A surface that mixes greasy side chains with charges and exposed backbone poses a chemical problem: a binder has to cover the nonpolar parts without stranding polar groups that were content in water. The target here, a bacterial thioesterase domain-containing protein, offered such a surface, assembled from helices, strands and loops.

Target sequence: MIGNEPAGLGDTLGFVRIVTMEPGRASLEYRCGLHMCHSGGIAQGGFVAGWIDAAMAHAVIAKVGTDTVPMSLELKISYFAPTIPGLVIAEGWIENGGGRTLFAEGRLLDTNGKVLAKGTSTIRLLETKRVEQMTAS

The starting design was a helical minibinder of 89 residues: SDDEGLTKEQKLEKFRIGYNLLSDKLRKIRHYHNRGDDKGFDKTVDELKAKYKKAGLSKKMIDKVVRKFFIMMGESPKAKQKVLKRLNQ

The predicted pose of the binder on its target:
């Protein structure tokens, strides 16, 4: 029972499982619930963005490891079709970049493989120790 | 156990399998920790240990799975460290 405790980020976004994970590419399964929707059944764009952003971040982590934190500097989402309640797949991959700046792309698919949205991100790599220092104050 | 002979892709596949296998138990562990339910916490950690041993996952892989779970769920550093400590017992 989780009723009196704030839900974690993964639960809030409806995370189900990691579908694929390889260096520079990842896909995640999410459940779009009614609590994410406005207008009686269409997911708010922020959840769509959150799913695609997470997939791109996982693609980066799969390549560079957990000693770094991928920080999105820019996130752009193009919405092609509405997302409705049910399962969706968010895919992310590294398109280009090196050193501490990576350019990732991603997309959201329904269970039939229809592309519902796409995204791009400029991602800065920070050391996990440095990020923990910034949040410890 | 020893993962040194595995490619990066093989390690990521084992991580994916382990994360998907254990995530529900880890959700319960986080829940019990946040409620202060030590009995539920300890019991669920014991169930987690049995499950990953039955699946043949190494302690090193389980460490990565646990750490990633708490990052994805929005950090609970005390719960993470308590779980990691208990898994070494």
């Amino acid at each position: 029972m989780i009723g009196n405790e704030p839900a974690g980020l993964g639960d809030t976004l409806g995370f189900v499982r990691i579908v694929t994970m390889e260096p520079g590419r990842a896909s995640l399964e999410y459940r779009c619930g009614l609590h994410m929707c406005h207008s009686g059944g269409i997911a708010q764009g922020g959840f769509v963005a959150g799913w695609i952003d997470a997939a791109m971040a996982h693609a980066v982590i799969a390549k560079v490891g957990t000693d770094t934190v991928p920080m999105s500097l820019e996130l752009k989402i193009s919405y092609f079709a509405p997302t409705i309640p049910g399962l969706v797949i968010a895919e992310g991959w590294i398109e280009n970049g090196g050193g501490r700046t990576l350019f990732a792309e991603g997309r959201l698919l329904d269970t039939n493989g229809k592309v519902l949205a796409k995204g791009t991100s400029t991602i800065r790599l920070l050391e996990t120790k440095r990020v923990e220092q910034m949040t410890a104050s | 156990s020893d993962d040194e002979g595995l490619t990066k892709e093989q390690k990521l596949e084992k991580f994916r399998i382990g994360y998907n296998l254990l995530s529900d138990k880890l959700r319960k562990i986080r829940h019990y920790h946040n409620r202060g339910d030590d009995k539920g916490f300890d019991k669920t950690v014991d169930e987690l240990k049995a499950k990953y041993k039955k699946a043949g996952l190494s302690k090193k892989m389980i460490d990565k799975v646990v750490r990633k779970f708490f990052i994805m769920m929005g950090e609970s550093p005390k719960a993470k460290q308590k779980v990691l400590k208990r898994l070494n017992q």

All structures and outcomes were computed from models of the interface, and none was measured. Each candidate carried one replacement in the binder and was compared with the incumbent, the best design up to that point.

The first candidate was M73L, in the binder's third helix. Met73 lay against the target's Gly10 and Asp11 and shared a backbone hydrogen bond with its Leu9. The model suggested that the replacement left affinity about where it was. Leucine touched Leu9 without that bond, while binder Arg27 settled against target Asp11, so the small changes may have cancelled.

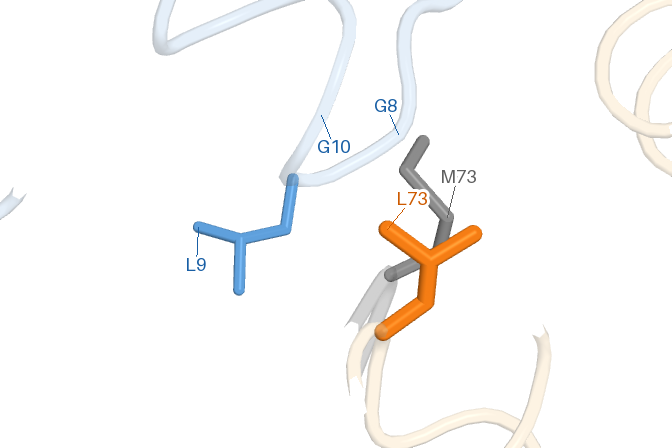
M73L near target Gly8, Leu9 and Gly10, with the old binder laid onto the new pose, the old side chain gray, the new one orange and target residues blue. Here and below, any dashes link polar atoms that lie close in one sampled model; the text counts only contacts that most of the models share.

K8R, in the first helix, altered a lysine that rested on the target's Pro23 and Lys63 and hydrogen-bonded to the Lys63 backbone. Adding it was expected to make binding no different. Arginine kept the proline contact and the bond, though it no longer rested on Lys63. One long, positive donor apparently served as well as another.

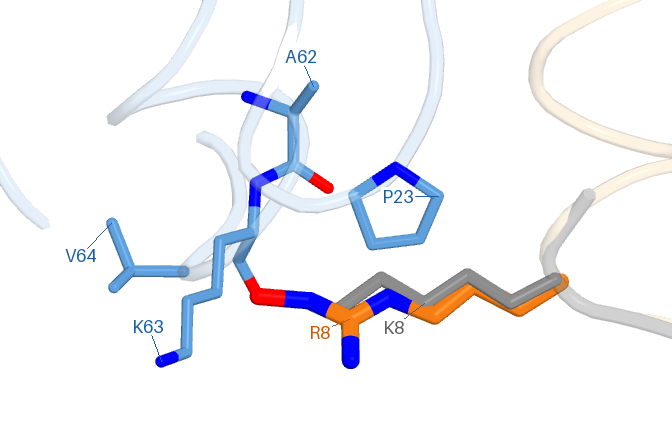
K8R beside target Pro23, Ala62, Lys63 and Val64.

R35H replaced a first-helix arginine that had no lasting contact with the target. Its predicted effect was to leave binding as it was. Histidine only grazed the target's Ile2, probably too lightly to matter.

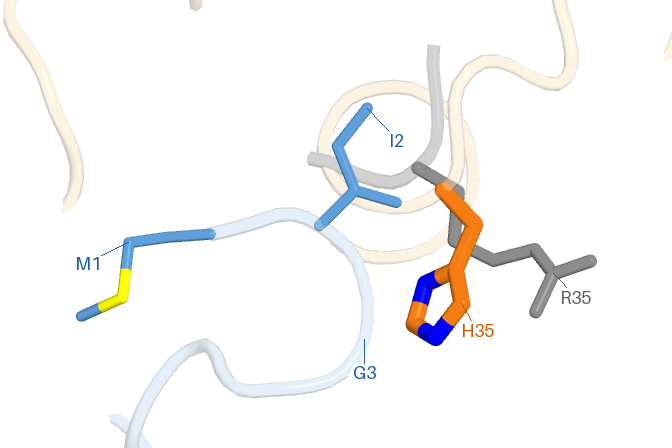
R35H with target Met1, Ile2 and Gly3.

K68M changed a third-helix lysine that leaned on the target's His58 and hydrogen-bonded to it. When it was introduced, modelled binding improved, and this candidate became the incumbent. Methionine gave up the bond but touched the target's Ile61 and Thr66 as well as His58, and binder Arg27 came against target Asp11. A flexible, uncharged chain plausibly suited this partly nonpolar patch, because it could be covered without the cost of stripping water from a charge.

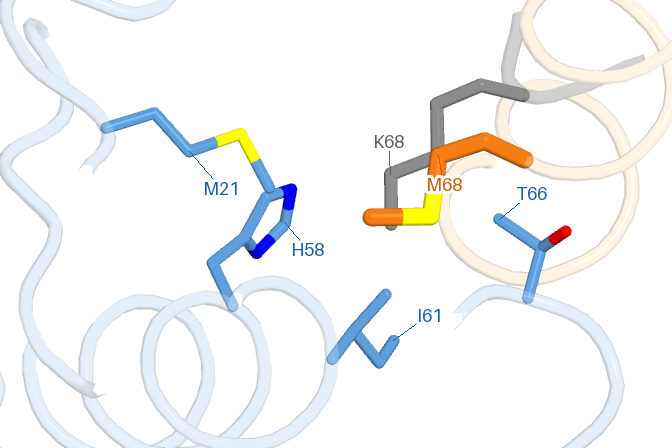
K68M among target Met21, His58, Ile61 and Thr66.

R16F concerned a first-helix arginine that lay across the target's Ile18 and Thr20, close to the like charge of target Arg17. The model suggested that affinity fell far below the incumbent's. Phenylalanine touched Ile18 and Met21 but left Thr20. Elsewhere, binder Lys8 lost target Pro23, and binder Met68 and Met72 both lost target His58. New contacts, including a salt bridge from binder Arg67 to target Glu132, did not compensate. The rigid ring may have shifted the whole binder, at a cost exceeding any relief from charge repulsion.

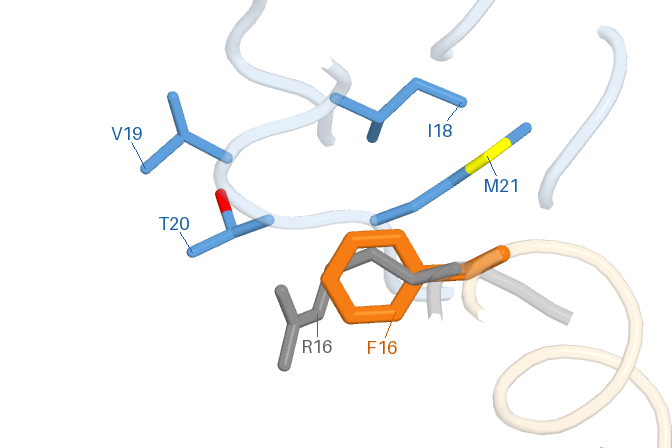
R16F beside target Ile18, Val19, Thr20 and Met21.

L12F enlarged a first-helix leucine nestled among the target's Met21, Glu22, Pro23 and Ala62. Adding it was predicted to make binding weaker. The ring had the same neighbours, but binder Lys8 lost its bond to the target backbone, and binder Met68 parted from target His58 and Thr66. Leucine probably filled the space already, so that extra bulk pried other contacts apart.

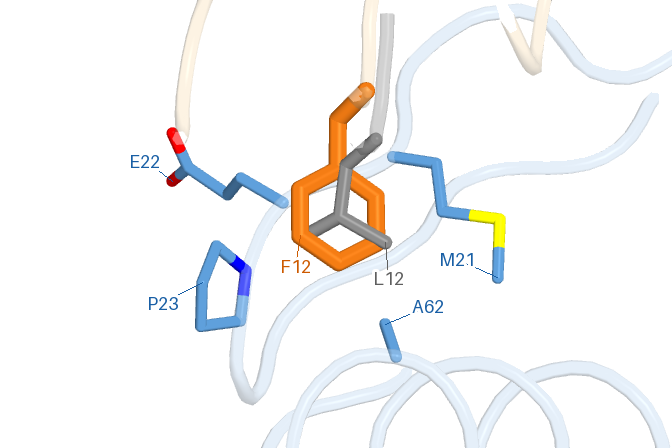
L12F among target Met21, Glu22, Pro23 and Ala62.

M72Q put an amide in place of a third-helix methionine that touched the target's His58. What it did to computed binding was leave it essentially unchanged. Glutamine lay against the same histidine, suggesting that similar length mattered more here than nonpolar character.

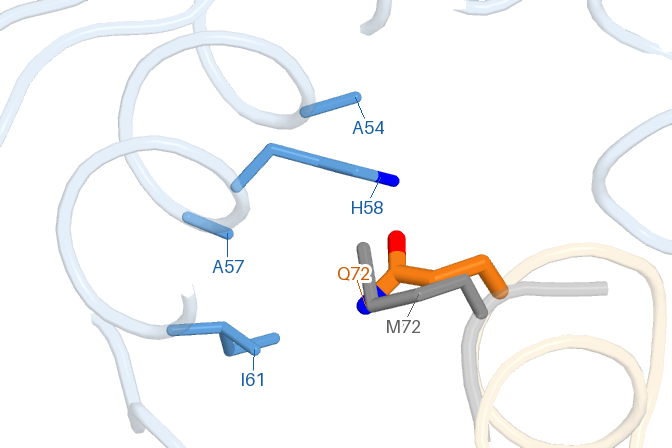
M72Q near target Ala54, Ala57, His58 and Ile61.

R30Y removed a first-helix arginine that formed a salt bridge with the target's Asp11. With it in the incumbent, predicted binding held steady. Tyrosine lay over the target's Ala7 and Gly8 instead, while binder Met72 gained target Ile61 and binder Met68 lost target Thr66. The new surface contact may have offset the missing charge pair.

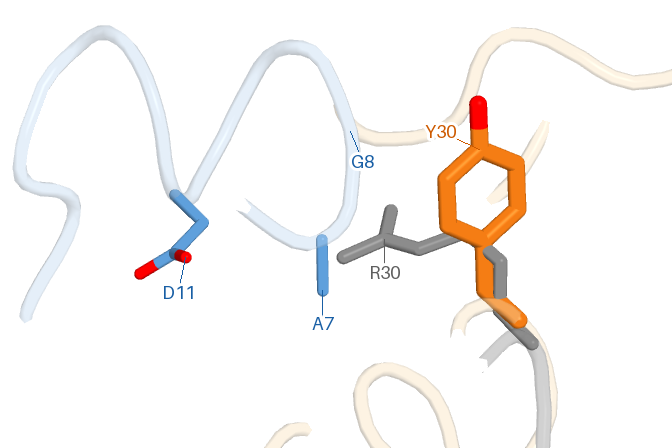
R30Y with target Ala7, Gly8 and Asp11.

E75Q neutralized a glutamate in a binder loop that made no persistent contact with the target. The model suggested that affinity stayed where it was. Glutamine found no partner either, and the charge seemed to count for little.

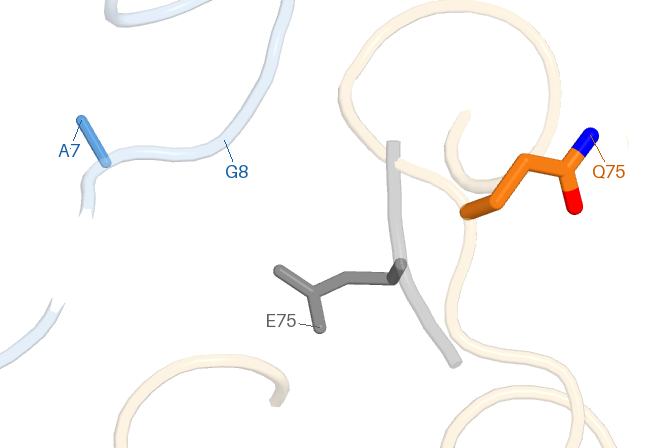
E75Q near target Ala7 and Gly8.

R35A cut the unengaged Arg35 of the first helix back to a methyl group. Adding it was expected to make no real difference to binding. Alanine did not reach the target, and binder Met68 slipped off target Thr66 without evident cost. With arginine, histidine and alanine all comparable, this position appeared to lie outside the working interface.

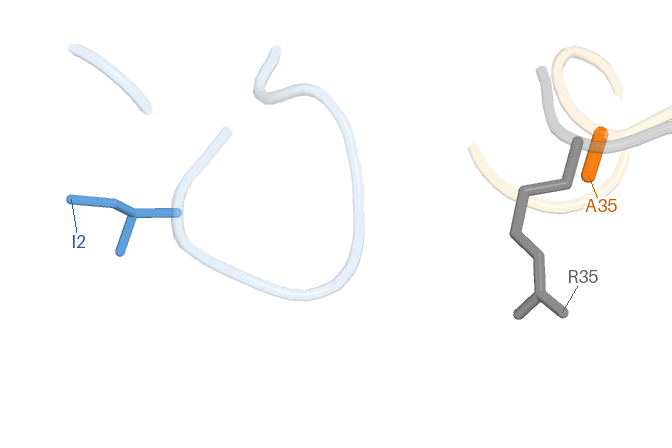
R35A with target Ile2.

L26R placed a charge on the first helix, where leucine had no regular contact with the target. Its predicted effect was to strengthen binding greatly, and the candidate became the incumbent, with Met68 carried along. Arginine formed a salt bridge with the target's Asp11 and a hydrogen bond to the backbone of target Phe15. Farther off, binder Tyr19 gained a bond to target His58, and the binder's Phe15 and Lys64 met target Thr66, although binder Met68 left His58. Arginine's reach and multiple donors probably let it satisfy a carboxylate and a backbone carbonyl together, which leucine could not do, and this may have seated the helix better.

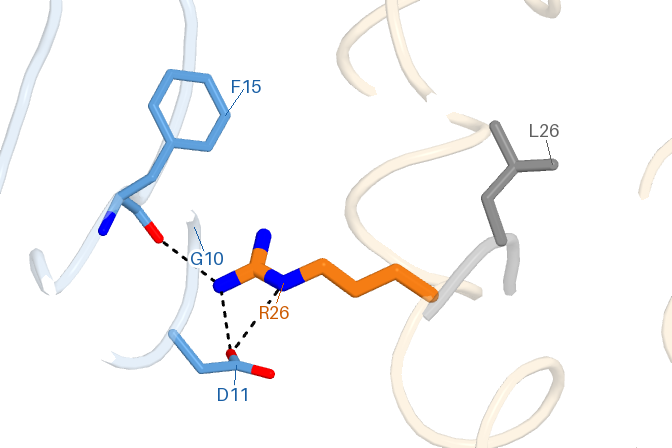
L26R beside target Gly10, Asp11 and Phe15.

M73Q altered the third-helix Met73, which by now touched the target's Phe15 and made backbone hydrogen bonds with target Leu9 and Gly10. When it was introduced, modelled binding held steady. Glutamine preserved all of these contacts. Main-chain bonds need no particular side chain, which may partly explain the tolerance, although the leucine variant had shown that such a bond could also go with little cost.

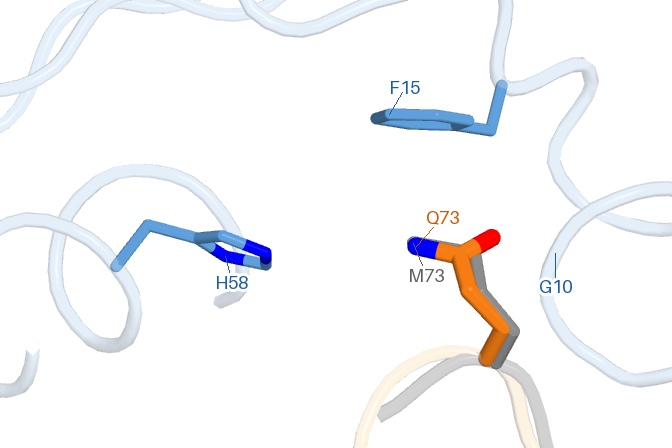
M73Q near target Gly10, Phe15 and His58.

K8Y put an aromatic ring in place of the first-helix lysine that touched the target's Pro23 and bonded to the backbone of target Lys63. The model suggested that affinity remained much as before. Tyrosine rested on the target's Pro23 and Ala62 and bonded to the backbone at Ala62 and Gly65, while binder His31 picked up target Ile2. Lysine, arginine and tyrosine could each cover the proline and reach backbone, so a positive charge seemed unnecessary.

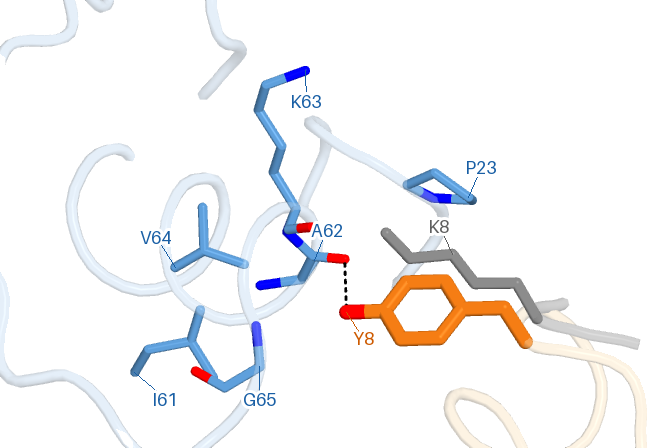
K8Y with target Pro23 and the stretch from Ile61 to Gly65.

P77S replaced a fourth-helix proline that sat against the target's Thr135. Adding it was predicted to leave binding no different. Serine merely brushed Thr135 and Ala136, but binder Arg16 gained a bond to the backbone of target Ile18, and binder Ile71 met target Val131. Either the proline contact was worth little or these gains made up for it.

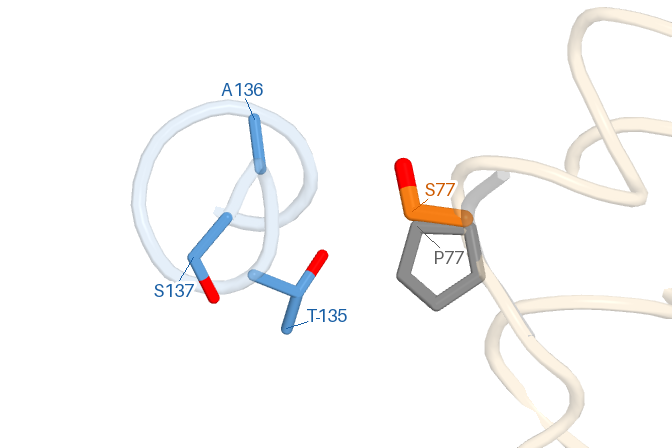
P77S beside target Thr135, Ala136 and Ser137.

R67Y changed a third-helix arginine that was salt-bridged to the target's Glu132. Its computed effect was to leave binding as it stood. Tyrosine hydrogen-bonded to the same glutamate and lay against it and target Thr128, while binder His31 reached target Met1 and Ile2. A neutral bond with added surface contact was apparently a fair exchange for the ion pair.

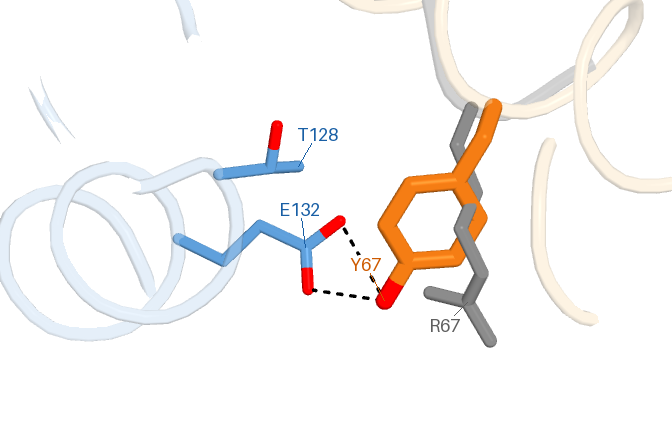
R67Y with target Thr128 and Glu132.

N34R lengthened a first-helix asparagine that hydrogen-bonded to the target's Glu5. With it in the incumbent, predicted binding held steady. Arginine bonded to the backbone of target Pro6 rather than pairing with the glutamate, and binder Met73 lost its backbone bond to target Gly10. An opposite charge nearby was thus no guarantee of a salt bridge.

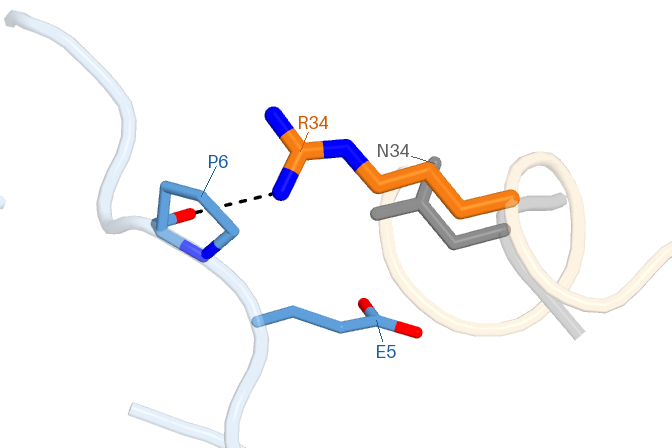
N34R beside target Glu5 and Pro6.

M68Q put a polar amide where the third-helix methionine touched the target's Ile61 and Thr66. The model suggested that affinity dropped far below the incumbent's. The complex could not be placed reliably, so no new contacts could be read from it. Since methionine had also outperformed lysine, the likeliest inference was that this patch disfavored a polar tip, though that did not explain why the whole pose became uncertain.

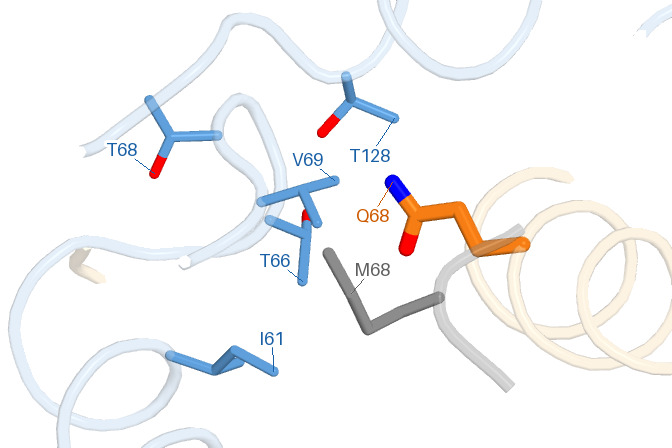
M68Q laid onto the earlier design's pose, with target Ile61, Thr66, Thr68, Val69 and Thr128.

The best design overall carried K68M and L26R. It had a confidently modelled interface and was predicted to bind far better than the starting design.

Its sequence was: SDDEGLTKEQKLEKFRIGYNLLSDKRRKIRHYHNRGDDKGFDKTVDELKAKYKKAGLSKKMIDKVVRMFFIMMGESPKAKQKVLKRLNQ

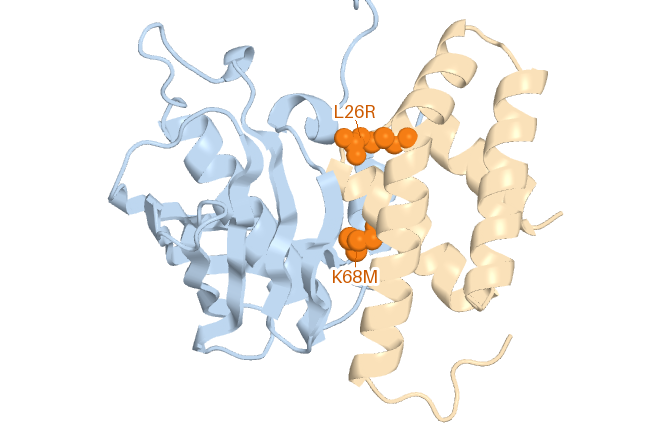
The whole final complex, with the target pale blue, the binder pale orange and the side chains that differ from the start as orange spheres.

Taken together, the predictions favored a binder that matched each patch of this target separately. They favored arginine at binder position 26, reaching the target's Asp11 and the backbone of its Phe15, with binder Arg27 and Arg30 sharing that aspartate. They favored a flexible, nonpolar methionine at 68, against target Ile61 and Thr66. Along the first helix they favored leucine at 12, beside target Met21 and Pro23, and arginine at 16, across target Ile18 and Thr20. The binder's Phe15, Tyr19 and Asn20 also lined this part of the interface, but were never varied.

Binder positions 8, 30, 34, 67, 72, 73 and 77 touched the target yet accepted the alternatives tried, while 35 and 75 seemed to contribute little. What the predictions disfavored was a bulky phenylalanine at 12 or 16, even where it removed an apparent charge clash, and a polar or charged side chain at 68.